# Designing a minibinder for the Smoothievirus head-to-tail stopper

The target is the head-to-tail stopper from Smoothievirus.

Target sequence: MIQRFEWTEIADEVTGDEPQGYRTTEGPVLVQLVDRLSAGFSDEVTRVYRVVFASGVVKHYRVGGWRDSYEAEFNVDTVTEVTPREVIAYEWEDA

Starting binder: MERLNPIKVEDGIYALVEKDPEDPSRLKVVYIFEPDDPEKVIQVELSFFDSKEELIEALKSIVKKLESQ

Structure prediction before any mutation:
């Protein structure tokens, strides 16, 4: 299991679209930010990361936490394994 | 926690590369990841490259060989 202190470093560094590799207590992983779920208030941040483990297993984690303007680190409060759910959306065009 | 900088080999294919602990002038490839459509990560140990370009060409050859199986 990827530890909280490892998630704190991941969340602080992986903020863009490019994937990043880490050697964790679970071994080498490739981590990619795939979604940002911000509420509009700047202190709380929720993100979804895709993690590929050395075994080939792929998992997604919703990471919730906070960062203020004075700290160098993102503070991780919650980490929850999640799965993607496909949704169907319609756009309406003039006839 | 040690950062393993990924090298993009092709779209959706990345390699994690680290320096050889026995020779800092060498590069060792630890894993090739296919995060877009893989159930498996391929572990490959390659050593000694003079440049990033040489490393990328070697990785492309490995991927092509695996795809031809």
């Amino acid at each position: 299991m990827i530890q909280r202190f490892e998630w704190t470093e991941i969340a602080d560094e992986v903020t863009g679209d490019e994937p990043q590799g880490y050697r964790t207590t679970e071994g080498p992983v490739l981590v990619q930010l795939v979604d940002r779920l911000s509420a509009g208030f700047s202190d709380e941040v929720t993100r979804v990361y895709r993690v590929v483990f050395a075994s080939g297993v792929v998992k997604h984690y919703r990471v919730g936490g906070w960062r203020d303007s004075y700290e160098a680190e993102f503070n991780v409060d919650t980490v929850t394994e999640v799965t993607p759910r496909e949704v169907i959306a319609y756009e309406w065009e003039d006839a | 926690m040690e950062r393993l900088n990924p090298i993009k080999v092709e779209d959706g294919i990345y390699a994690l590369v680290e320096k050889d602990p026995e020779d800092p002038s060498r590069l060792k490839v630890v894993y090739i990841f296919e995060p877009d459509d893989p159930e498996k990560v391929i572990q490959v140990e390659l050593s000694f490259f003079d440049s990033k370009e040489e490393l990328i060409e070697a990785l492309k050859s490995i991927v092509k060989k695996l795809e031809s199986q």

All structures and outcomes here are a model's predictions, not laboratory measurements.

## Round 1

What does E2Q+L16S+E39D do to the starting binder?

Result: It is strongly disfavored by the calculation, so the start remains the working design. Originally, binder Glu2 forms a salt bridge with target Arg23, binder Leu16 rests on target Gly21, and binder Glu39 has no lasting partner. The variant cannot be placed reliably, so lost charge and lost nonpolar surface are only possible causes.

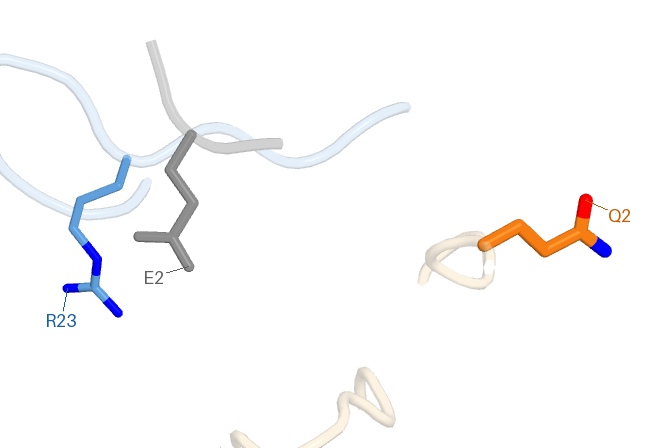
E2Q is overlaid on the earlier pose, with the old side chain gray, the new one orange and target Arg23 blue. Throughout, dashed lines are the polar contacts of just the one model drawn; some don't hold up in repeat predictions, and the text doesn't count them.

## Round 2

How does L4V+P6V+V41N fare?

Result: It is predicted to boost binding greatly and becomes the working design. Binder Val4 keeps leucine's contacts, including a backbone hydrogen bond to target Gly21. On the binder's first strand, Val6 touches target Leu30 as well as Gln20, while binder Asn41 gives up the contact with target Gly56. Binder Arg3 also gains a hydrogen bond to target Gln20. Valine suits strands better than proline, which may help, but no change is tested alone.

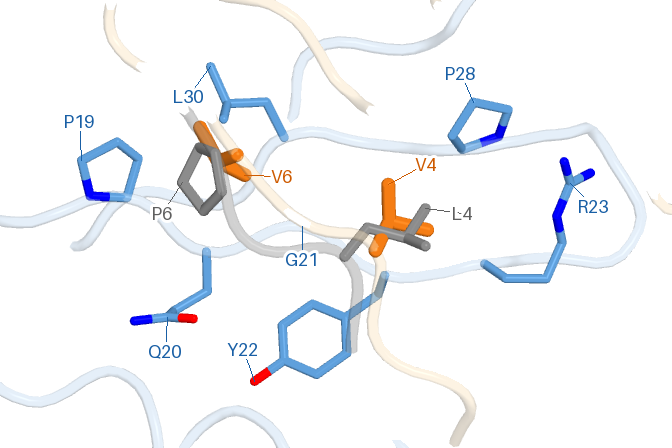
L4V and P6V appear with target Gln20, Gly21, Tyr22 and Leu30.

## Round 3

What follows from E18I+K28Q+I42T?

Result: The calculation disfavors it, and it is dropped. Binder position 18 trades a salt bridge with target Arg23 for packing against target Pro28. Binder Thr42 hydrogen-bonds to target Arg50 but loses isoleucine's contact with target Val52. These losses may outweigh any relief from removing the binder's positive Lys28 near target Arg23.

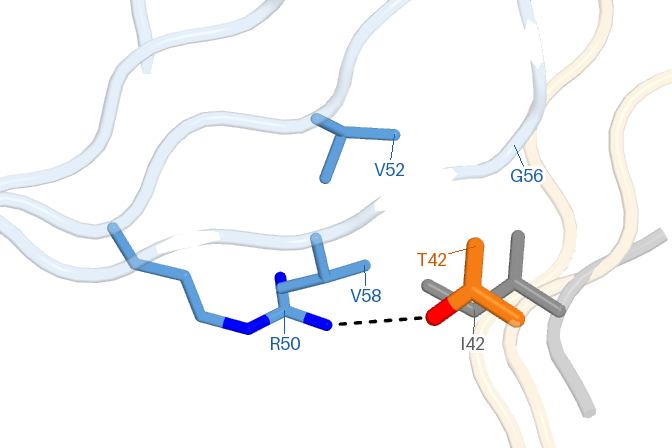
I42T is shown among target Arg50, Val52, Gly56 and Val58.

## Round 4

How does the design respond to R3M+L16T+E18K?

Result: Predicted binding falls sharply, and the working design stands. There, binder Arg3 and Glu18 pair with target Glu13 and Arg23, and binder Leu16 covers target Pro28, Val29 and Leu30. The variant has no dependable pose, perhaps because it removes both charge pairs and shrinks a nonpolar contact.

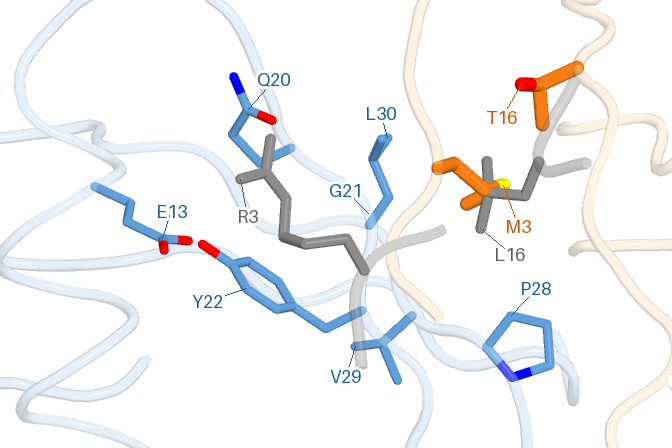
R3M and L16T are overlaid on the earlier pose near target Glu13, Tyr22, Pro28 and Leu30.

## Round 5

What is the effect of N5I+V30H+S61A?

Result: Predicted binding is essentially unchanged, and the changes are not kept. On the binder's third strand, His30 meets target Pro28 as valine did. Binder positions 5 and 61 have no steady partner before or after, which may explain their tolerance.

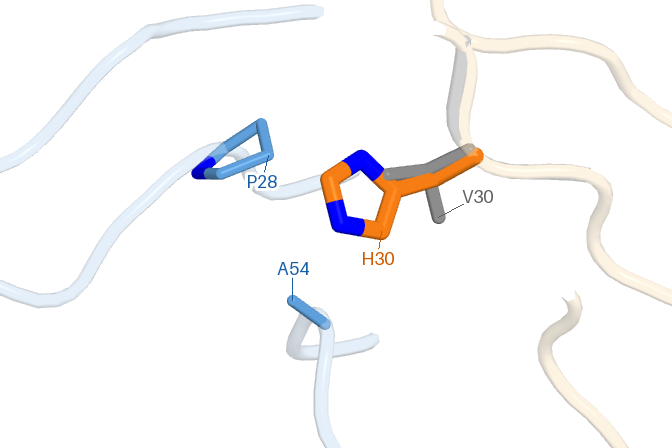
V30H is drawn beside target Pro28 and Ala54.

## Round 6

Where does L16N+E18P+E34Q lead?

Result: It is heavily disfavored by the calculation and set aside. The binder gives up nonpolar Leu16, along with the charges that pair its Glu18 and Glu34 with target Arg23 and Arg50. Proline could also distort the second strand, but no trustworthy pose emerges to show this.

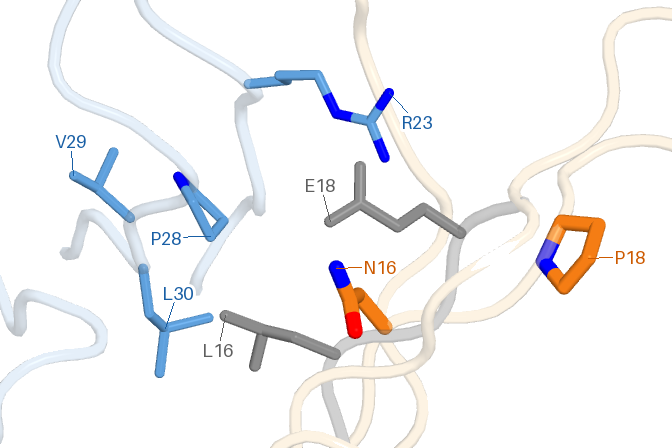
L16N and E18P appear with target Arg23, Pro28, Val29 and Leu30.

## Round 7

What happens with E2Q+K28D+V44K?

Result: It is predicted to diminish binding greatly and is discarded. Binder Gln2 keeps the backbone hydrogen bond to target Arg23 but stops packing against it. Binder Asp28 finds no partner, and binder Lys44 loses valine's light touch on target Phe53, Ala54 and Gly56. The pose shifts, possibly because that uncharged patch suits lysine poorly.

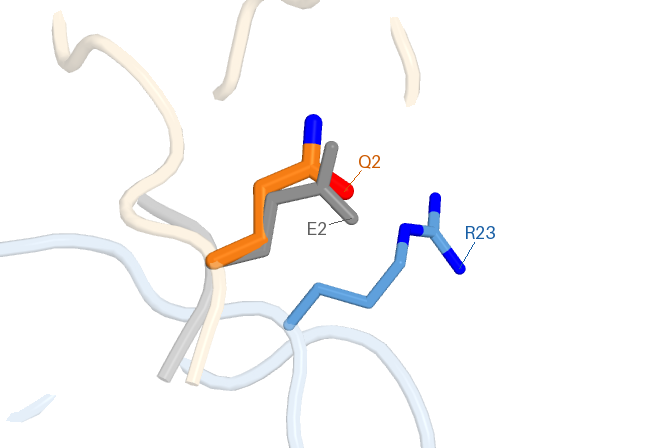
E2Q is shown next to target Arg23.

## Round 8

How does L16Y+E18K+V44W compare?

Result: The calculation strongly disfavors it, so nothing carries over. Large rings replace binder Leu16, which lies on target Pro28 through Leu30, and binder Val44, which grazes target Ala54. Crowding, or repulsion between binder Lys18 and target Arg23, is plausible, though the variant's placement is uncertain.

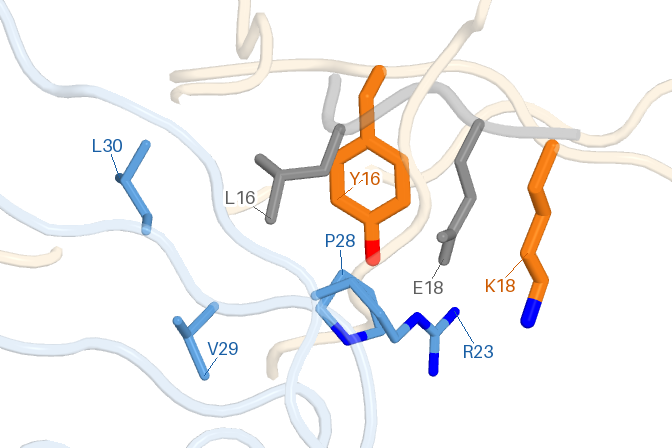
L16Y and E18K are overlaid on the earlier pose by target Arg23, Pro28, Val29 and Leu30.

## Round 9

What comes of M1K+V4Q+V6I?

Result: Modelled binding drops steeply, and the changes are rejected. In the working design, binder Met1 nestles against target Ile2, Glu6, Ile10 and Tyr22, while binder Val4 and Val6 touch target Tyr22 and Leu30 respectively. Polar replacements at the first two sites may suit these largely nonpolar contacts poorly, but there is no reliable pose to check.

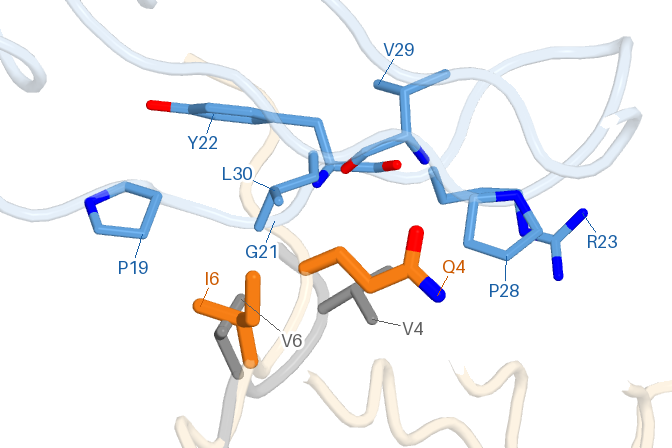
V4Q and V6I are overlaid on the earlier pose beside target Gly21, Tyr22, Pro28 and Leu30.

## Round 10

What does the calculation make of M1Y+L16E+I42L?

Result: It is strongly disfavored and left behind. The changes put a ring in place of binder Met1, a charge where binder Leu16 meets target Pro28 through Leu30, and a different shape where binder Ile42 meets target Val52 and Val58. Burying glutamate could be costly, although the model settles on no clear arrangement.

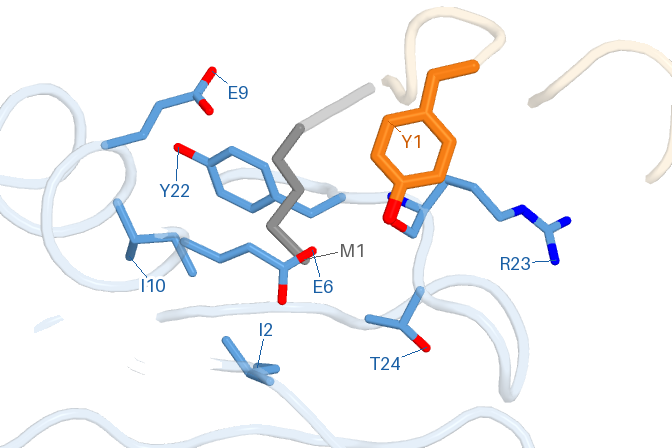
M1Y is overlaid on the earlier pose among target Ile2, Glu6, Ile10 and Tyr22.

## Round 11

How does M1H+E18V+I42R turn out?

Result: Binding is expected to weaken greatly, so the working design stays. The binder loses flexible Met1 beside the target helix and the acid that pairs with target Arg23. It also brings arginine to a site facing target Val52 and Val58. With no credible pose, any of these could be responsible.

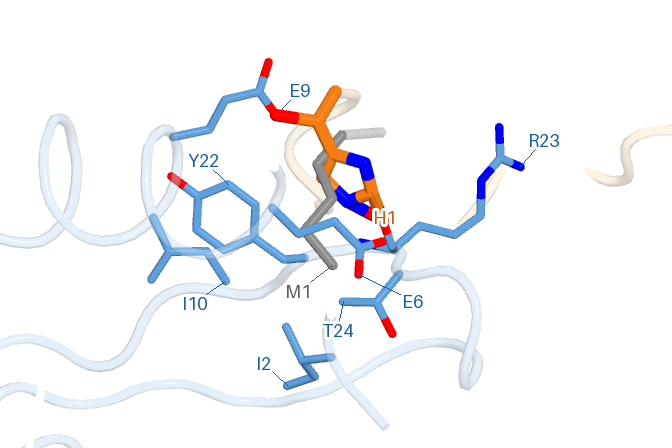
M1H is drawn with target Ile2, Glu6, Glu9, Ile10 and Tyr22.

## Round 12

What about E2Q+V30L+V44I?

Result: The calculation disfavors it by a wide margin, and it is dropped. Beforehand, binder Glu2 and Val30 touch target Arg23 and Pro28, and binder Val44 brushes target Ala54. The replacements are conservative, yet the variant cannot be positioned with confidence. The contacts do not explain so large a loss.

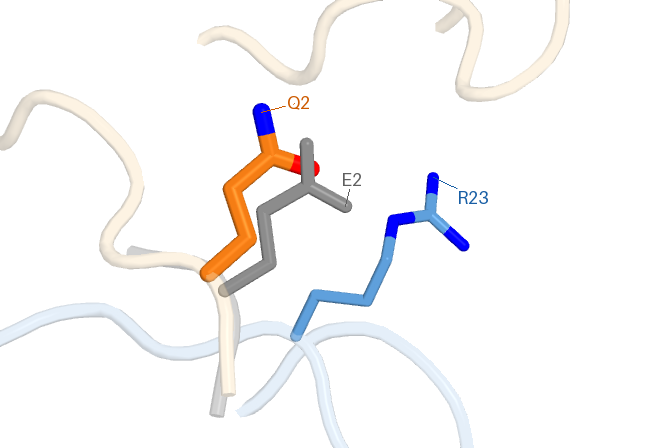
E2Q appears alongside target Arg23.

## Round 13

What does R3F+Y14M+K28Q bring?

Result: It is predicted to diminish binding severely and is not adopted. Phenylalanine cannot reproduce the salt bridge from binder Arg3 to target Glu13, and methionine lacks the ring of binder Tyr14, which lies against target Pro19 and Leu30. Either loss may matter, but the new pose is unresolved.

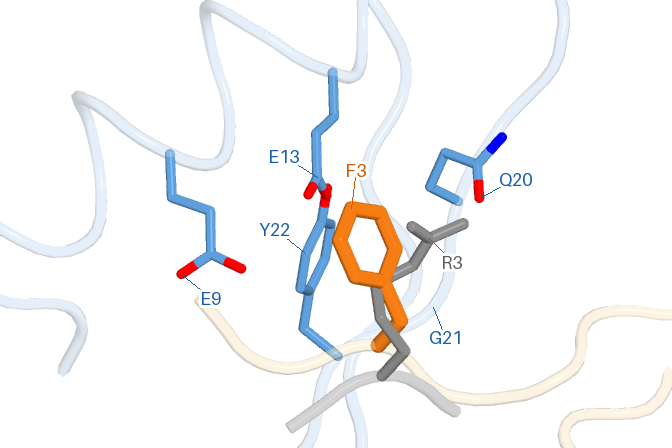
R3F is overlaid on the earlier pose near target Glu13, Gln20 and Tyr22.

## Round 14

How does E2L+E18L+I42W perform?

Result: Computed binding is far weaker, leaving the working design in place. Both binder acids beside target Arg23 become leucine, and tryptophan replaces binder Ile42 against target Val52 and Val58. Lost attraction and excess bulk are reasonable guesses, given that no convincing complex forms in the model.

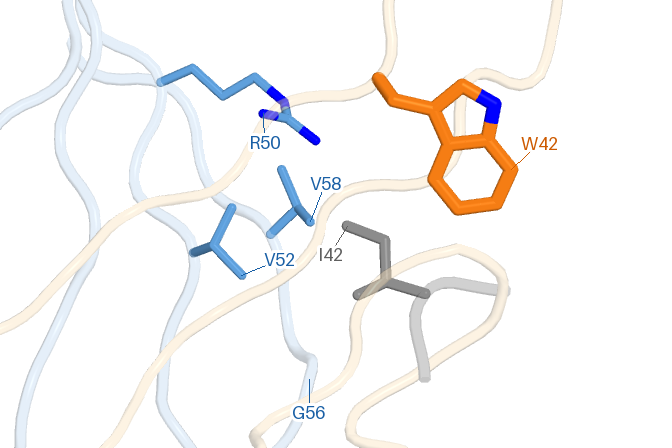
I42W is overlaid on the earlier pose among target Arg50, Val52, Gly56 and Val58.

## Round 15

What is the verdict on R3H+V4I+Y14L?

Result: It is strongly disfavored by the calculation and discarded. Histidine, short and mostly neutral, probably pairs less well than arginine with target Glu13. The other changes reshape binder side chains that touch target Tyr22 and Pro19. An uncertain pose leaves their roles open.

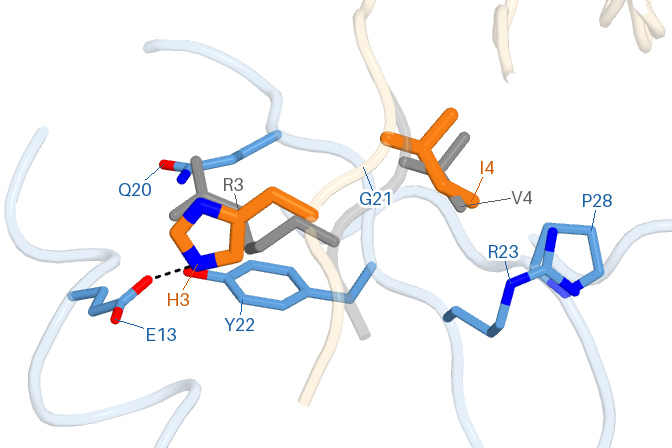
V4I and R3H are shown with target Glu13, Gln20, Tyr22 and Pro28.

## Round 16

What happens under V6P+N41P+I42A?

Result: Predicted binding declines greatly, and nothing is kept. Binder Pro6 still touches target Gln20 and Leu30, while binder Pro41 only skims target Gly56 and Val58. Binder Ala42 gains a backbone hydrogen bond to target Gly56 but loses the packing on target Val52 and Val58. That loss may contribute, as may the vanished hydrogen bond from binder Arg3 to target Gln20.

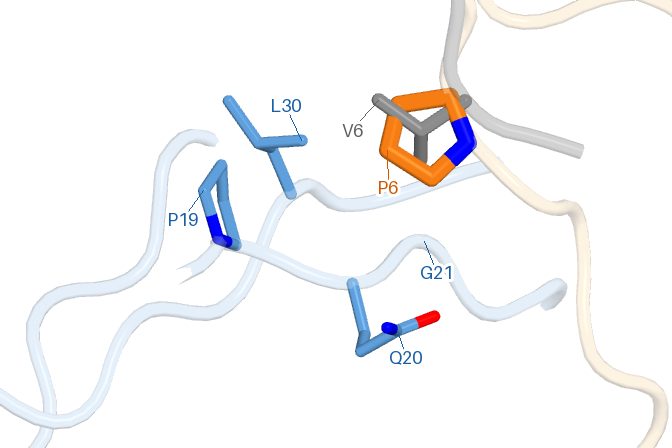
V6P is drawn beside target Pro19, Gln20, Gly21 and Leu30.

## Round 17

Where does R3K+E34I+L46I take the design?

Result: It is favored by the calculation and becomes the working design. Binder Lys3 preserves the salt bridge to target Glu13, though not the hydrogen bond to target Gln20. Binder Ile34 packs against target Arg50 in place of a salt bridge, and binder Ile46 just reaches target Ala54. Elsewhere, binder Lys8 pairs with the target's Glu18, and binder Ile42 meets target Arg50. Added packing with a retained positive charge may explain the gain, which belongs to the whole set.

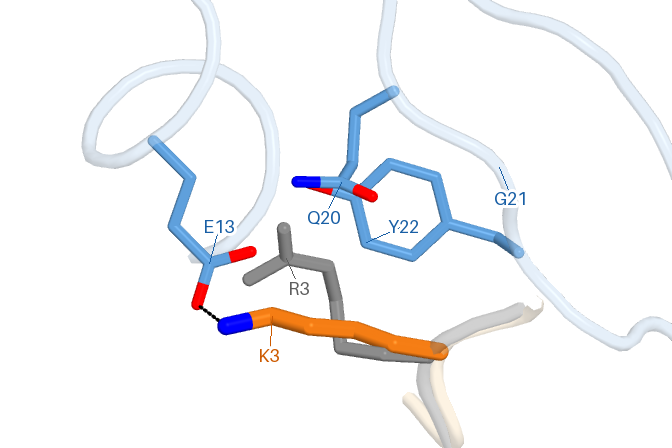
R3K appears with target Glu13, Gln20, Gly21 and Tyr22.

## Round 18

How does I34L+I42A+Q43N fare?

Result: The calculation heavily disfavors it, and the working design holds. The binder adopts a different pose: its residue 34 leaves target Arg50 for Arg23 and Pro28, and its residue 42 leaves target Arg50, Val52 and Val58 for Gly21. Binder position 43 still has no steady partner. As in round 16, alanine may be too small to hold this loop's packing.

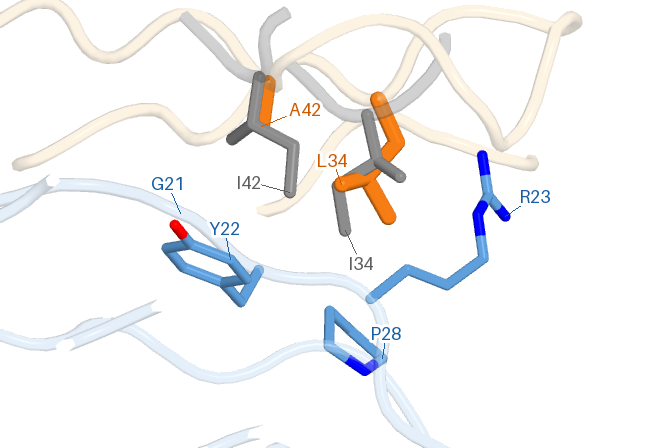
I42A and I34L are shown by target Gly21, Tyr22, Arg23 and Pro28, with the old binder laid onto the new pose.

## Round 19

What results from E2W+E18W+I34Q?

Result: It is predicted to diminish binding greatly and is set aside. Both tryptophans lie against target Arg23, but the salt bridge from binder Glu18 is gone. Binder Gln34 swaps packing on target Arg50 for a hydrogen bond, and binder Lys3 loses its pairing with target Glu13. Aromatic contact seems not to repay the lost charge pairs.

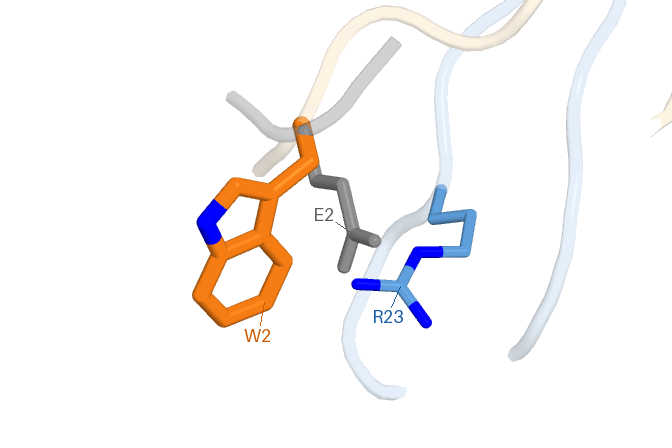
E2W is drawn next to target Arg23.

## What does this target want from a binder?

The best design comes from round 17. It carries R3K+L4V+P6V+E34I+V41N+L46I, has a confidently modelled interface, and is strongly favored over the start.

Final binder: MEKVNVIKVEDGIYALVEKDPEDPSRLKVVYIFIPDDPEKNIQVEISFFDSKEELIEALKSIVKKLESQ

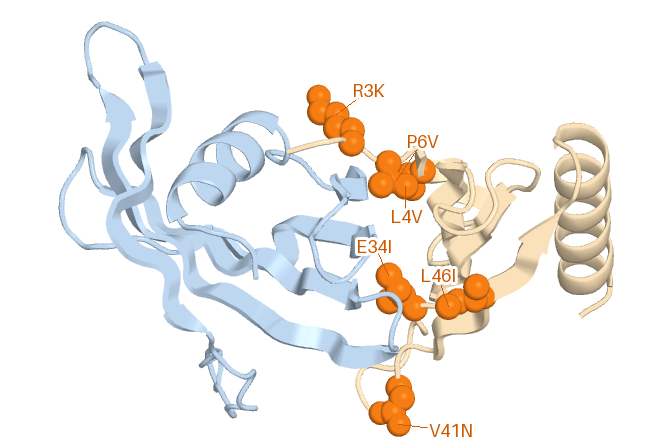
The final complex shows the target in pale blue, the binder in pale orange and side chains that differ from the start as orange spheres.

Because changes always come in groups, preferences at single positions are inferences. The predictions favor a binder whose first residues run along the target's strand, with binder Glu2 and Val4 making backbone hydrogen bonds to target Arg23 and Gly21, and binder Met1 tucked against target Ile10 and Tyr22.

They also favor complementary charges: lysine or arginine at binder position 3 for target Glu13, and glutamate at binder position 18 for target Arg23. Binder Lys8 adds a pairing with the target's Glu18.

The rest is mostly nonpolar. Binder Val6, Tyr14, Leu16 and Ile32 gather around target Leu30. Binder Ile34 and Ile42 together cover target Arg50, Val52 and Val58, and binder Val30 and Val44 meet target Ala54.

The predictions argue against combinations that make binder Leu16 polar or bulky, replace its Met1 or Tyr14, remove its charges at positions 2, 3 or 18, or shrink, enlarge or charge its Ile42. Even conservative swaps at the interface can be strongly disfavored when made together.